Biochemist: Which surface of the target does the binder cover?

Structural biologist: A helix near the C-terminus and the loop leading into it, on a hydrogenase maturation protease from Chloroflexota. The 69-residue minibinder lays its second and third helices there.

Biochemist: Here is the target: MEASRNDSASPLNITSADWQNLPRTLIVGYGNPDRQDDGVAWQVLHTIAQRFQIPISSDTDLGIFPEGNQLDFWFNLQLMPEMAPDMVEYERICFIDAHTGAIPQQIRIEPIQSKFQNSPLTHHLTPETIVSMLEHLYQHTPQAILVSIRGYQFRFERSLSPETYILSQQAAERIISWILSGQIEE

And the starting binder: MDEEEIKKIVREILEEVKDEVSSDELYEVALIIGKLLYYLSENGIISSDEFMELLEYVVDVAFEIIRKR

Structure prediction before any mutation:
Amino acid sequence: MEASRNDSASPLNITSADWQNLPRTLIVGYGNPDRQDDGVAWQVLHTIAQRFQIPISSDTDLGIFPEGNQLDFWFNLQLMPEMAPDMVEYERICFIDAHTGAIPQQIRIEPIQSKFQNSPLTHHLTPETIVSMLEHLYQHTPQAILVSIRGYQFRFERSLSPETYILSQQAAERIISWILSGQIEE
Amino acid sequence: MDEEEIKKIVREILEEVKDEVSSDELYEVALIIGKLLYYLSENGIISSDEFMELLEYVVDVAFEIIRKR
């Protein structure tokens, strides 16, 4: 099944031998795929999975896939506290979301620092909060990064704007490099 | 409309300019082409599926050129 996705002219597909000995890594995307560029994280997951020749479902509600590998993927509309117990299994976690221009970079990649969080509940759970939950409730401290990708259009439609699609591919390449090397590259 | 013929033209354009532009400029060329494709889709000239397939091709070719540098 995995080989059926190699008809594209992608000369740098990554084989299982290249990544099976790396630290267990989870790529977590969140956002709304029905709101155009707010779905960019889903596109990034698809792009990475294709490069690693990992089958990917069109159904965003399947939980972790392919489950039990050194590289797994998880997509949700938003981060939820019930995701934390399953994240304990991973040494490294990459969170991916969209931003609307509040960040000056079109793609910002930053380490998530586990800091004491004593704030009241927010409207949405953040990657920093879920990492804090892993540390304090599950005694688990993964290497975690956040990748924030600029969205430009947020209409009720599933296709990305050309700008955000290009950014999604650039972000995917940087995340792949991080998966393989452990380093955030410019 | 012949999608494969459009892909050939896209590759020709990107290959023609590749030695005259930086990688950032090549992404700008790809973006201009992508915006054209988006407007063709918005006006019903190509389908949404055709738009995504062609946009993917434009970006794949641009990445291919950049990786060879």

How should I read the effects of mutating it?

Structural biologist: Structures and outcomes alike come from computation, not from an assay. Each candidate is compared with the baseline, the best design so far.

Biochemist: Binder E56, on helix 3, rests against target Y165. Give me a call on E56→W: keep, cut, or indifferent?

Structural biologist: Cut; predicted binding worsens. No reliable pose emerges, so contacts cannot explain it, though the bulky indole may be hard to accommodate.

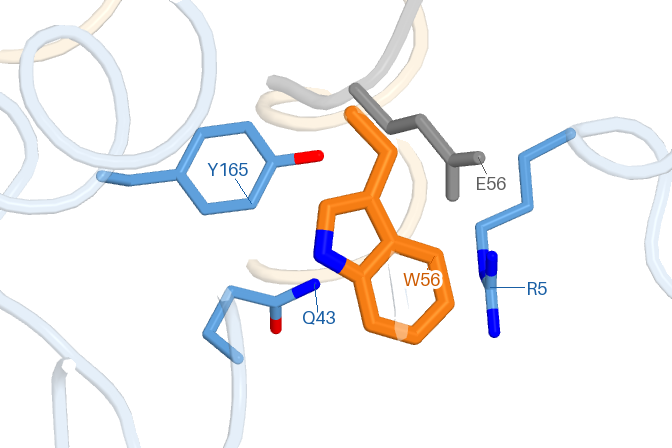
E56→W near target R5, Q43 and Y165, with the old side chain gray, the new one orange and target residues blue. Throughout, dashed lines are the polar contacts of just the one model drawn; the text follows the consensus of the predictions, so the two can differ.

Biochemist: S41, on helix 2, has no lasting contact with the target. What would you expect S41→K to do?

Structural biologist: Probably strengthen binding. The lysine forms a salt bridge with target E157, apparently reaching a charge that serine cannot. This candidate becomes the baseline.

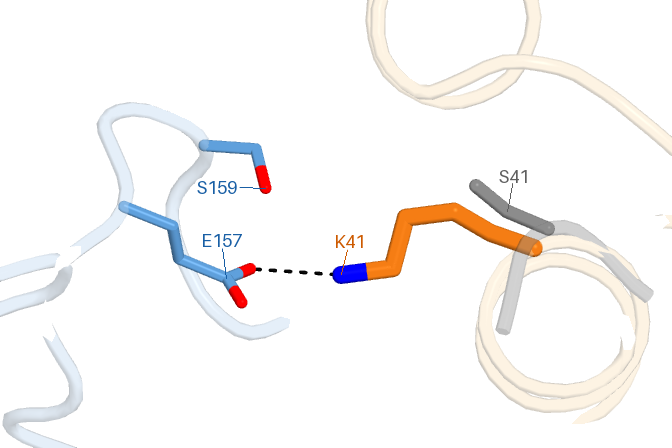
S41→K with target E157 and S159.

Biochemist: I33, also on helix 2, makes no consistent contact. With I33→L, would binding suffer?

Structural biologist: No, it is predicted to hold steady. Leucine stays off the target too, and binder M52 loses touch with target Y165 at no evident cost. The baseline stands.

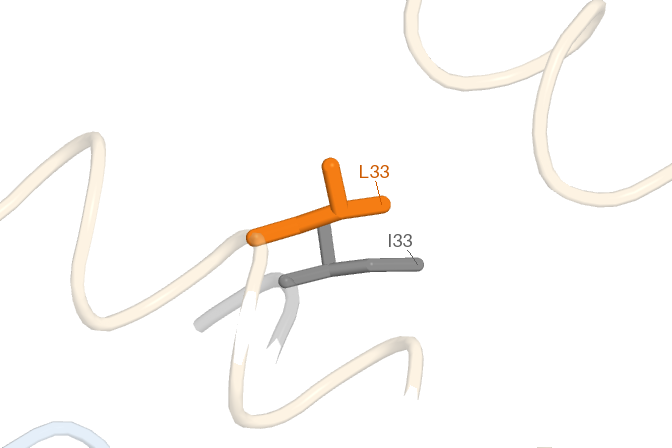
I33→L, with no target residue close enough to draw.

Biochemist: F51, on helix 3, lies against target S159 and P162. Does binding rise after F51→L?

Structural biologist: No, predicted binding falls sharply, so F51 stays. Leucine makes no lasting contact and the pose shifts. Binder L31 trades target P162 for L167, and binder Y38 loses its hydrogen bonds to target Q153 and R155. A broad aromatic ring seems necessary to seat the binder on this loop.

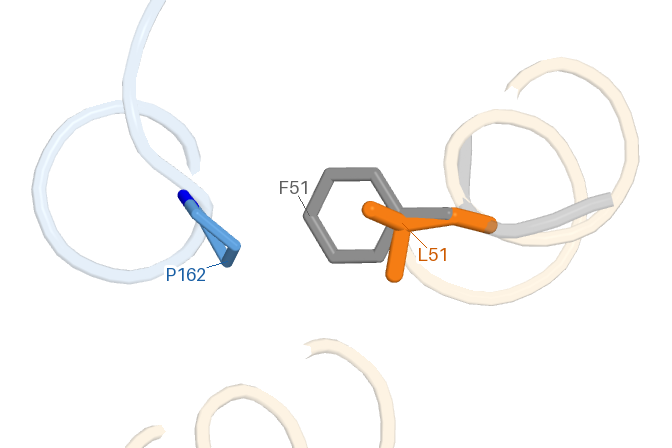
F51→L near target P162, with the old binder laid onto the new pose.

Biochemist: V59, on helix 3, touches target Y165 and Q169. Keep, cut, or indifferent on V59→F?

Structural biologist: Cut; modelled binding worsens. Phenylalanine meets target Y165 and I166, while binder L31 loses I166 and binder Y27 moves there from Q170. Despite a new hydrogen bond from binder S48 to the backbone of target R158, the larger ring probably disrupts the fit along the target helix.

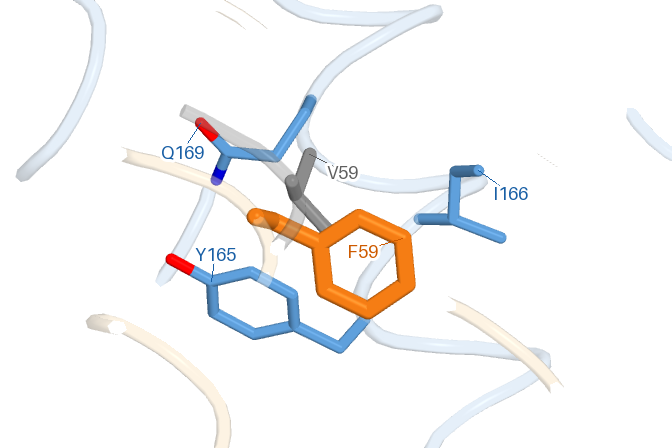
V59→F with target Y165, I166 and Q169.

Biochemist: L31, on helix 2, sits against target P162, E163 and I166. What do you expect from L31→M?

Structural biologist: Probably little change in binding, although the pose moves. Methionine retains target E163 and I166, leaves P162, and reaches Q106, Y152 and L167. Binder D24 gains a hydrogen bond to target Q170, but binder K41 loses its salt bridge and Y38 its hydrogen bonds. Gains and losses may cancel, and L31 stays.

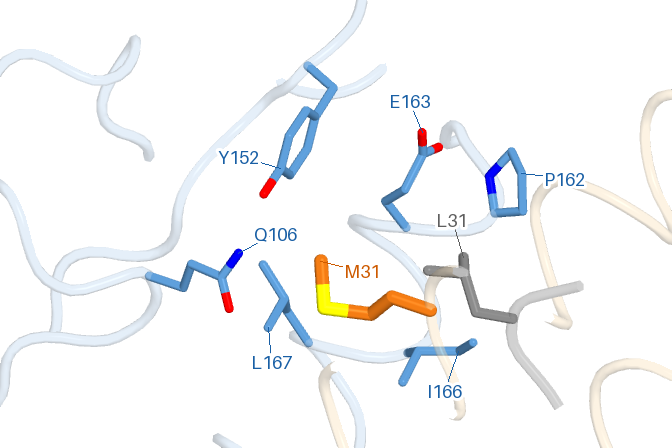
L31→M with target Q106, Y152, P162, E163, I166 and L167.

Biochemist: E42, on helix 2, forms a salt bridge with target R155 but sits near the like charge of target E157. Would E42→Q hurt binding?

Structural biologist: No, it should hold steady, by the prediction. Neutral glutamine gives up both the attraction and the repulsion, which plausibly offset each other. It is not carried forward.

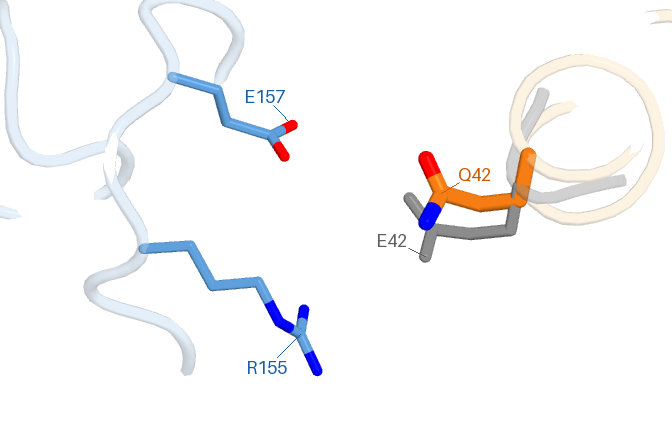
E42→Q with target R155 and E157.

Biochemist: From that same glutamate, close to target R155 and E157, does binding rise after E42→D?

Structural biologist: Yes, computed binding rises, and D42 joins the baseline. Aspartate retains the R155 salt bridge without the close approach to E157. Binder Y38 gains a hydrogen bond to target Q36, though binder K41 now nears the positive R155. The shorter acid may simply place its charge better.

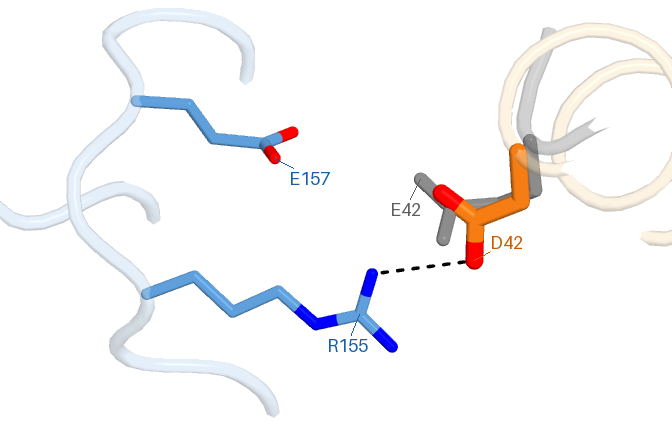
E42→D with target R155 and E157.

Biochemist: G34, on helix 2, just grazes target P162. Your call on G34→S?

Structural biologist: Cut; binding is predicted to worsen. Serine makes fuller contact with P162, and binder K41 moves away from target R155, neither obviously harmful. My inference is that glycine leaves room for the proline, and even a small polar side chain crowds it.

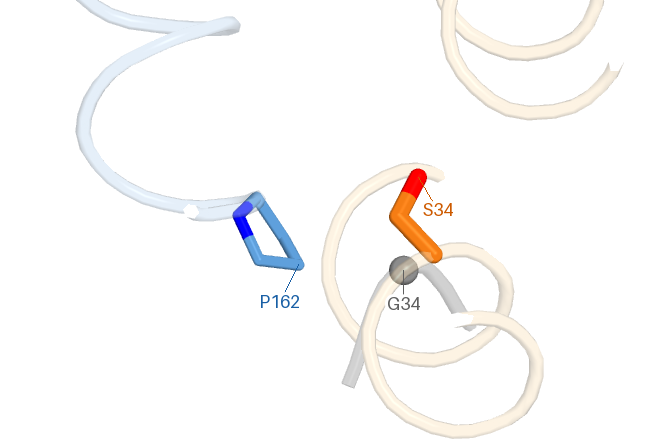
G34→S with target P162.

Biochemist: R67, at the end of helix 3, forms a salt bridge with target E173 and lies near the like-charged target R51. What would R67→H do?

Structural biologist: Probably nothing to binding. Histidine only brushes target L12 and E173, while binder Y38 picks up target R155 and binder F63 picks up target P11. Again, losing an attraction along with a repulsion may even out. R67 remains.

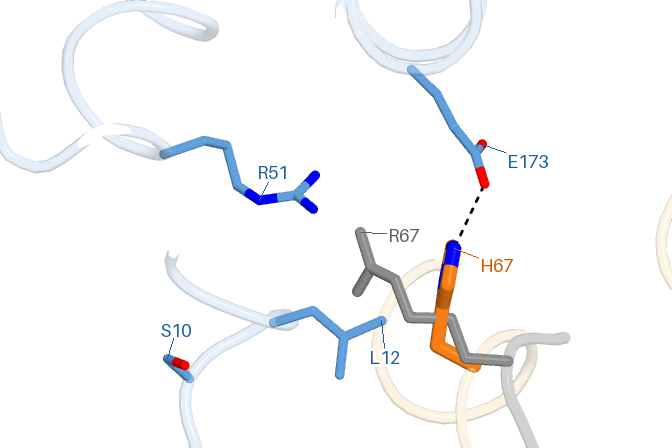
R67→H with target S10, L12, R51 and E173.

Biochemist: Back to binder F51, against target S159 and P162. If F51→Y were made, would binding suffer?

Structural biologist: No, predicted binding would actually improve. Tyrosine stays against S159 and hydrogen-bonds to the backbone of target L160. It preserves the ring that leucine lacked, and its hydroxyl likely adds an anchor to the loop. Y51 enters the baseline.

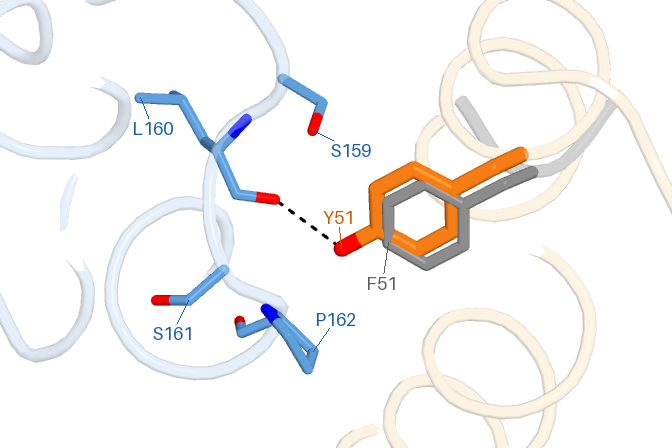
F51→Y with target S159, L160, S161 and P162.

Biochemist: D60, on helix 3, has no regular partner on the target. Does binding rise after D60→Q?

Structural biologist: No, it stays flat in the model. Glutamine finds no partner either, so this charge seems unimportant to the interface. The baseline is unchanged.

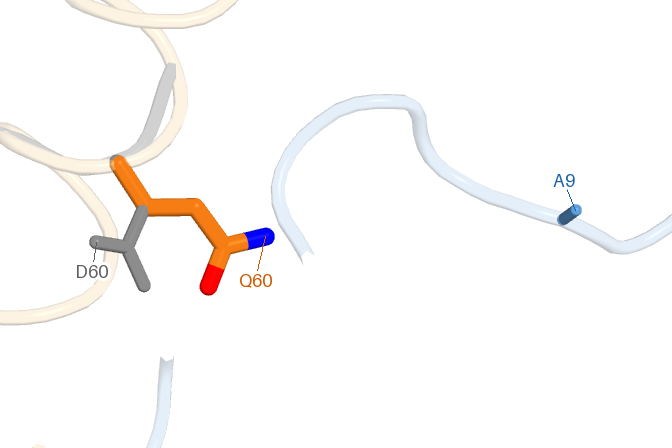
D60→Q near target A9.

Biochemist: S48, early in helix 3, makes glancing contact with target S159. Keep, cut, or indifferent on S48→V?

Structural biologist: Keep; predicted binding improves, giving a new baseline. Valine nestles against target E157, as binder K41 now does too, and binder V59 gains target I166. Valine's methyl groups probably cover the nonpolar stem of that glutamate, leaving its charged tip to the lysine.

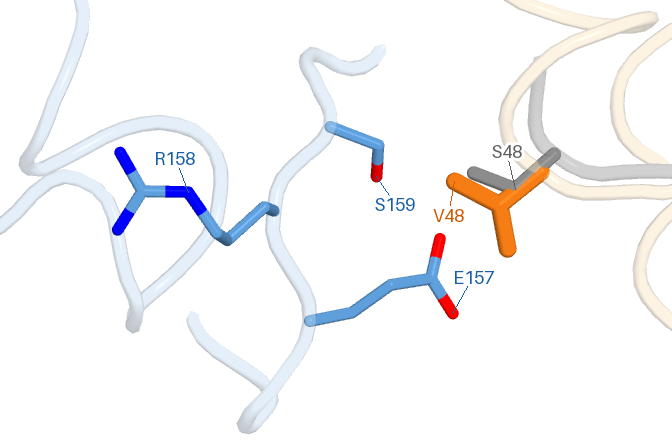
S48→V with target E157, R158 and S159.

Biochemist: Binder E56 still leans on target Y165. What would you expect of E56→R?

Structural biologist: Probably no change in binding, so E56 stays. Arginine leans on Y165 as well. Since reversing the charge is tolerated, a flexible chain seems to be what suits this spot, and tryptophan's trouble was more likely its shape.

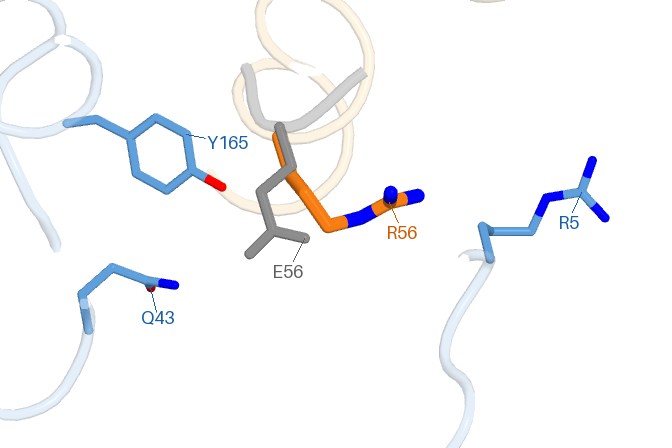
E56→R with target R5, Q43 and Y165.

Biochemist: F63, on helix 3, spans target Q169, Q170 and E173. Would binding suffer with F63→L?

Structural biologist: No, it is expected to hold steady. Leucine retains only Q169, suggesting that the ring's other contacts with this polar stretch add little. With no gain, F63 stays.

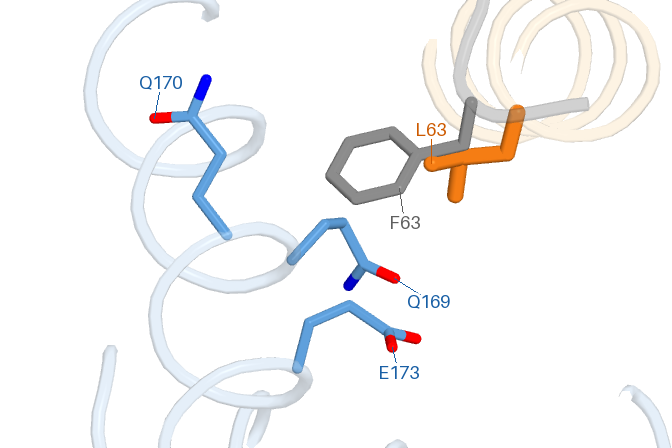
F63→L with target Q169, Q170 and E173.

Biochemist: E64, on helix 3, doesn't engage the target consistently. Does binding rise after E64→D?

Structural biologist: No, computed binding stays flat, and the mutation is left out. Aspartate doesn't engage either, so shortening the acid presumably alters nothing at the interface.

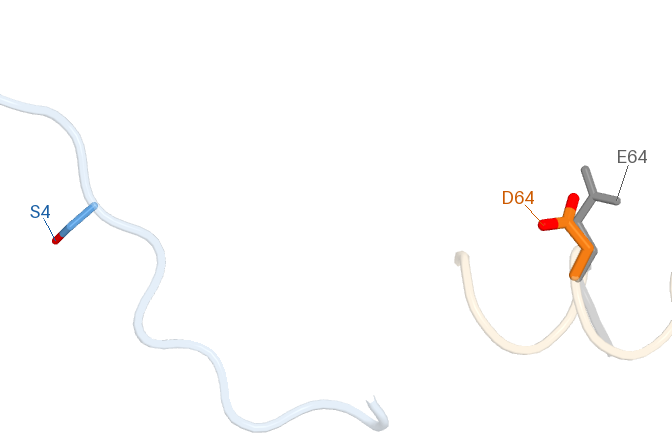
E64→D near target S4.

Biochemist: Which design comes out best overall?

Structural biologist: The one carrying S41→K, E42→D, S48→V and F51→Y. Its modelled interface is confident, and it is predicted to bind far better than the start.

Its sequence is: MDEEEIKKIVREILEEVKDEVSSDELYEVALIIGKLLYYLKDNGIISVDEYMELLEYVVDVAFEIIRKR

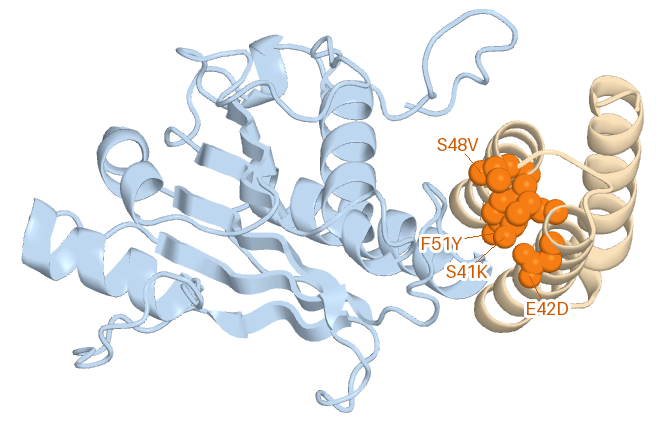
The final complex, with the target pale blue, the binder pale orange and side chains that differ from the start as orange spheres.

Biochemist: So what does this target want from a binder?

Structural biologist: The predictions favor a close fit to the target's loop from R155 to S161, where every gain arises. On the binder, that means an aromatic ring at 51, preferably tyrosine to reach the L160 backbone, with lysine at 41 and a small hydrophobic side chain at 48, both meeting target E157. A short acid at 42 pairs with target R155, although D42 lies near E157 in the final model, so relief of repulsion is an uncertain explanation.

Binder L31, L55 and V59 supply nonpolar contact across target P162, Y165 and I166. Binder Y38 lies against P162 and K35 pairs with target E163, though Y38, K35 and L55 are never varied.

The predictions argue against shrinking the ring at 51 to leucine, replacing G34 with serine, or putting large rings at 56 or 59. The mutations tried at 33, 60, 63, 64 and 67 make little computed difference, so the loop and the first turns of the target helix are where side-chain choice seems to count most.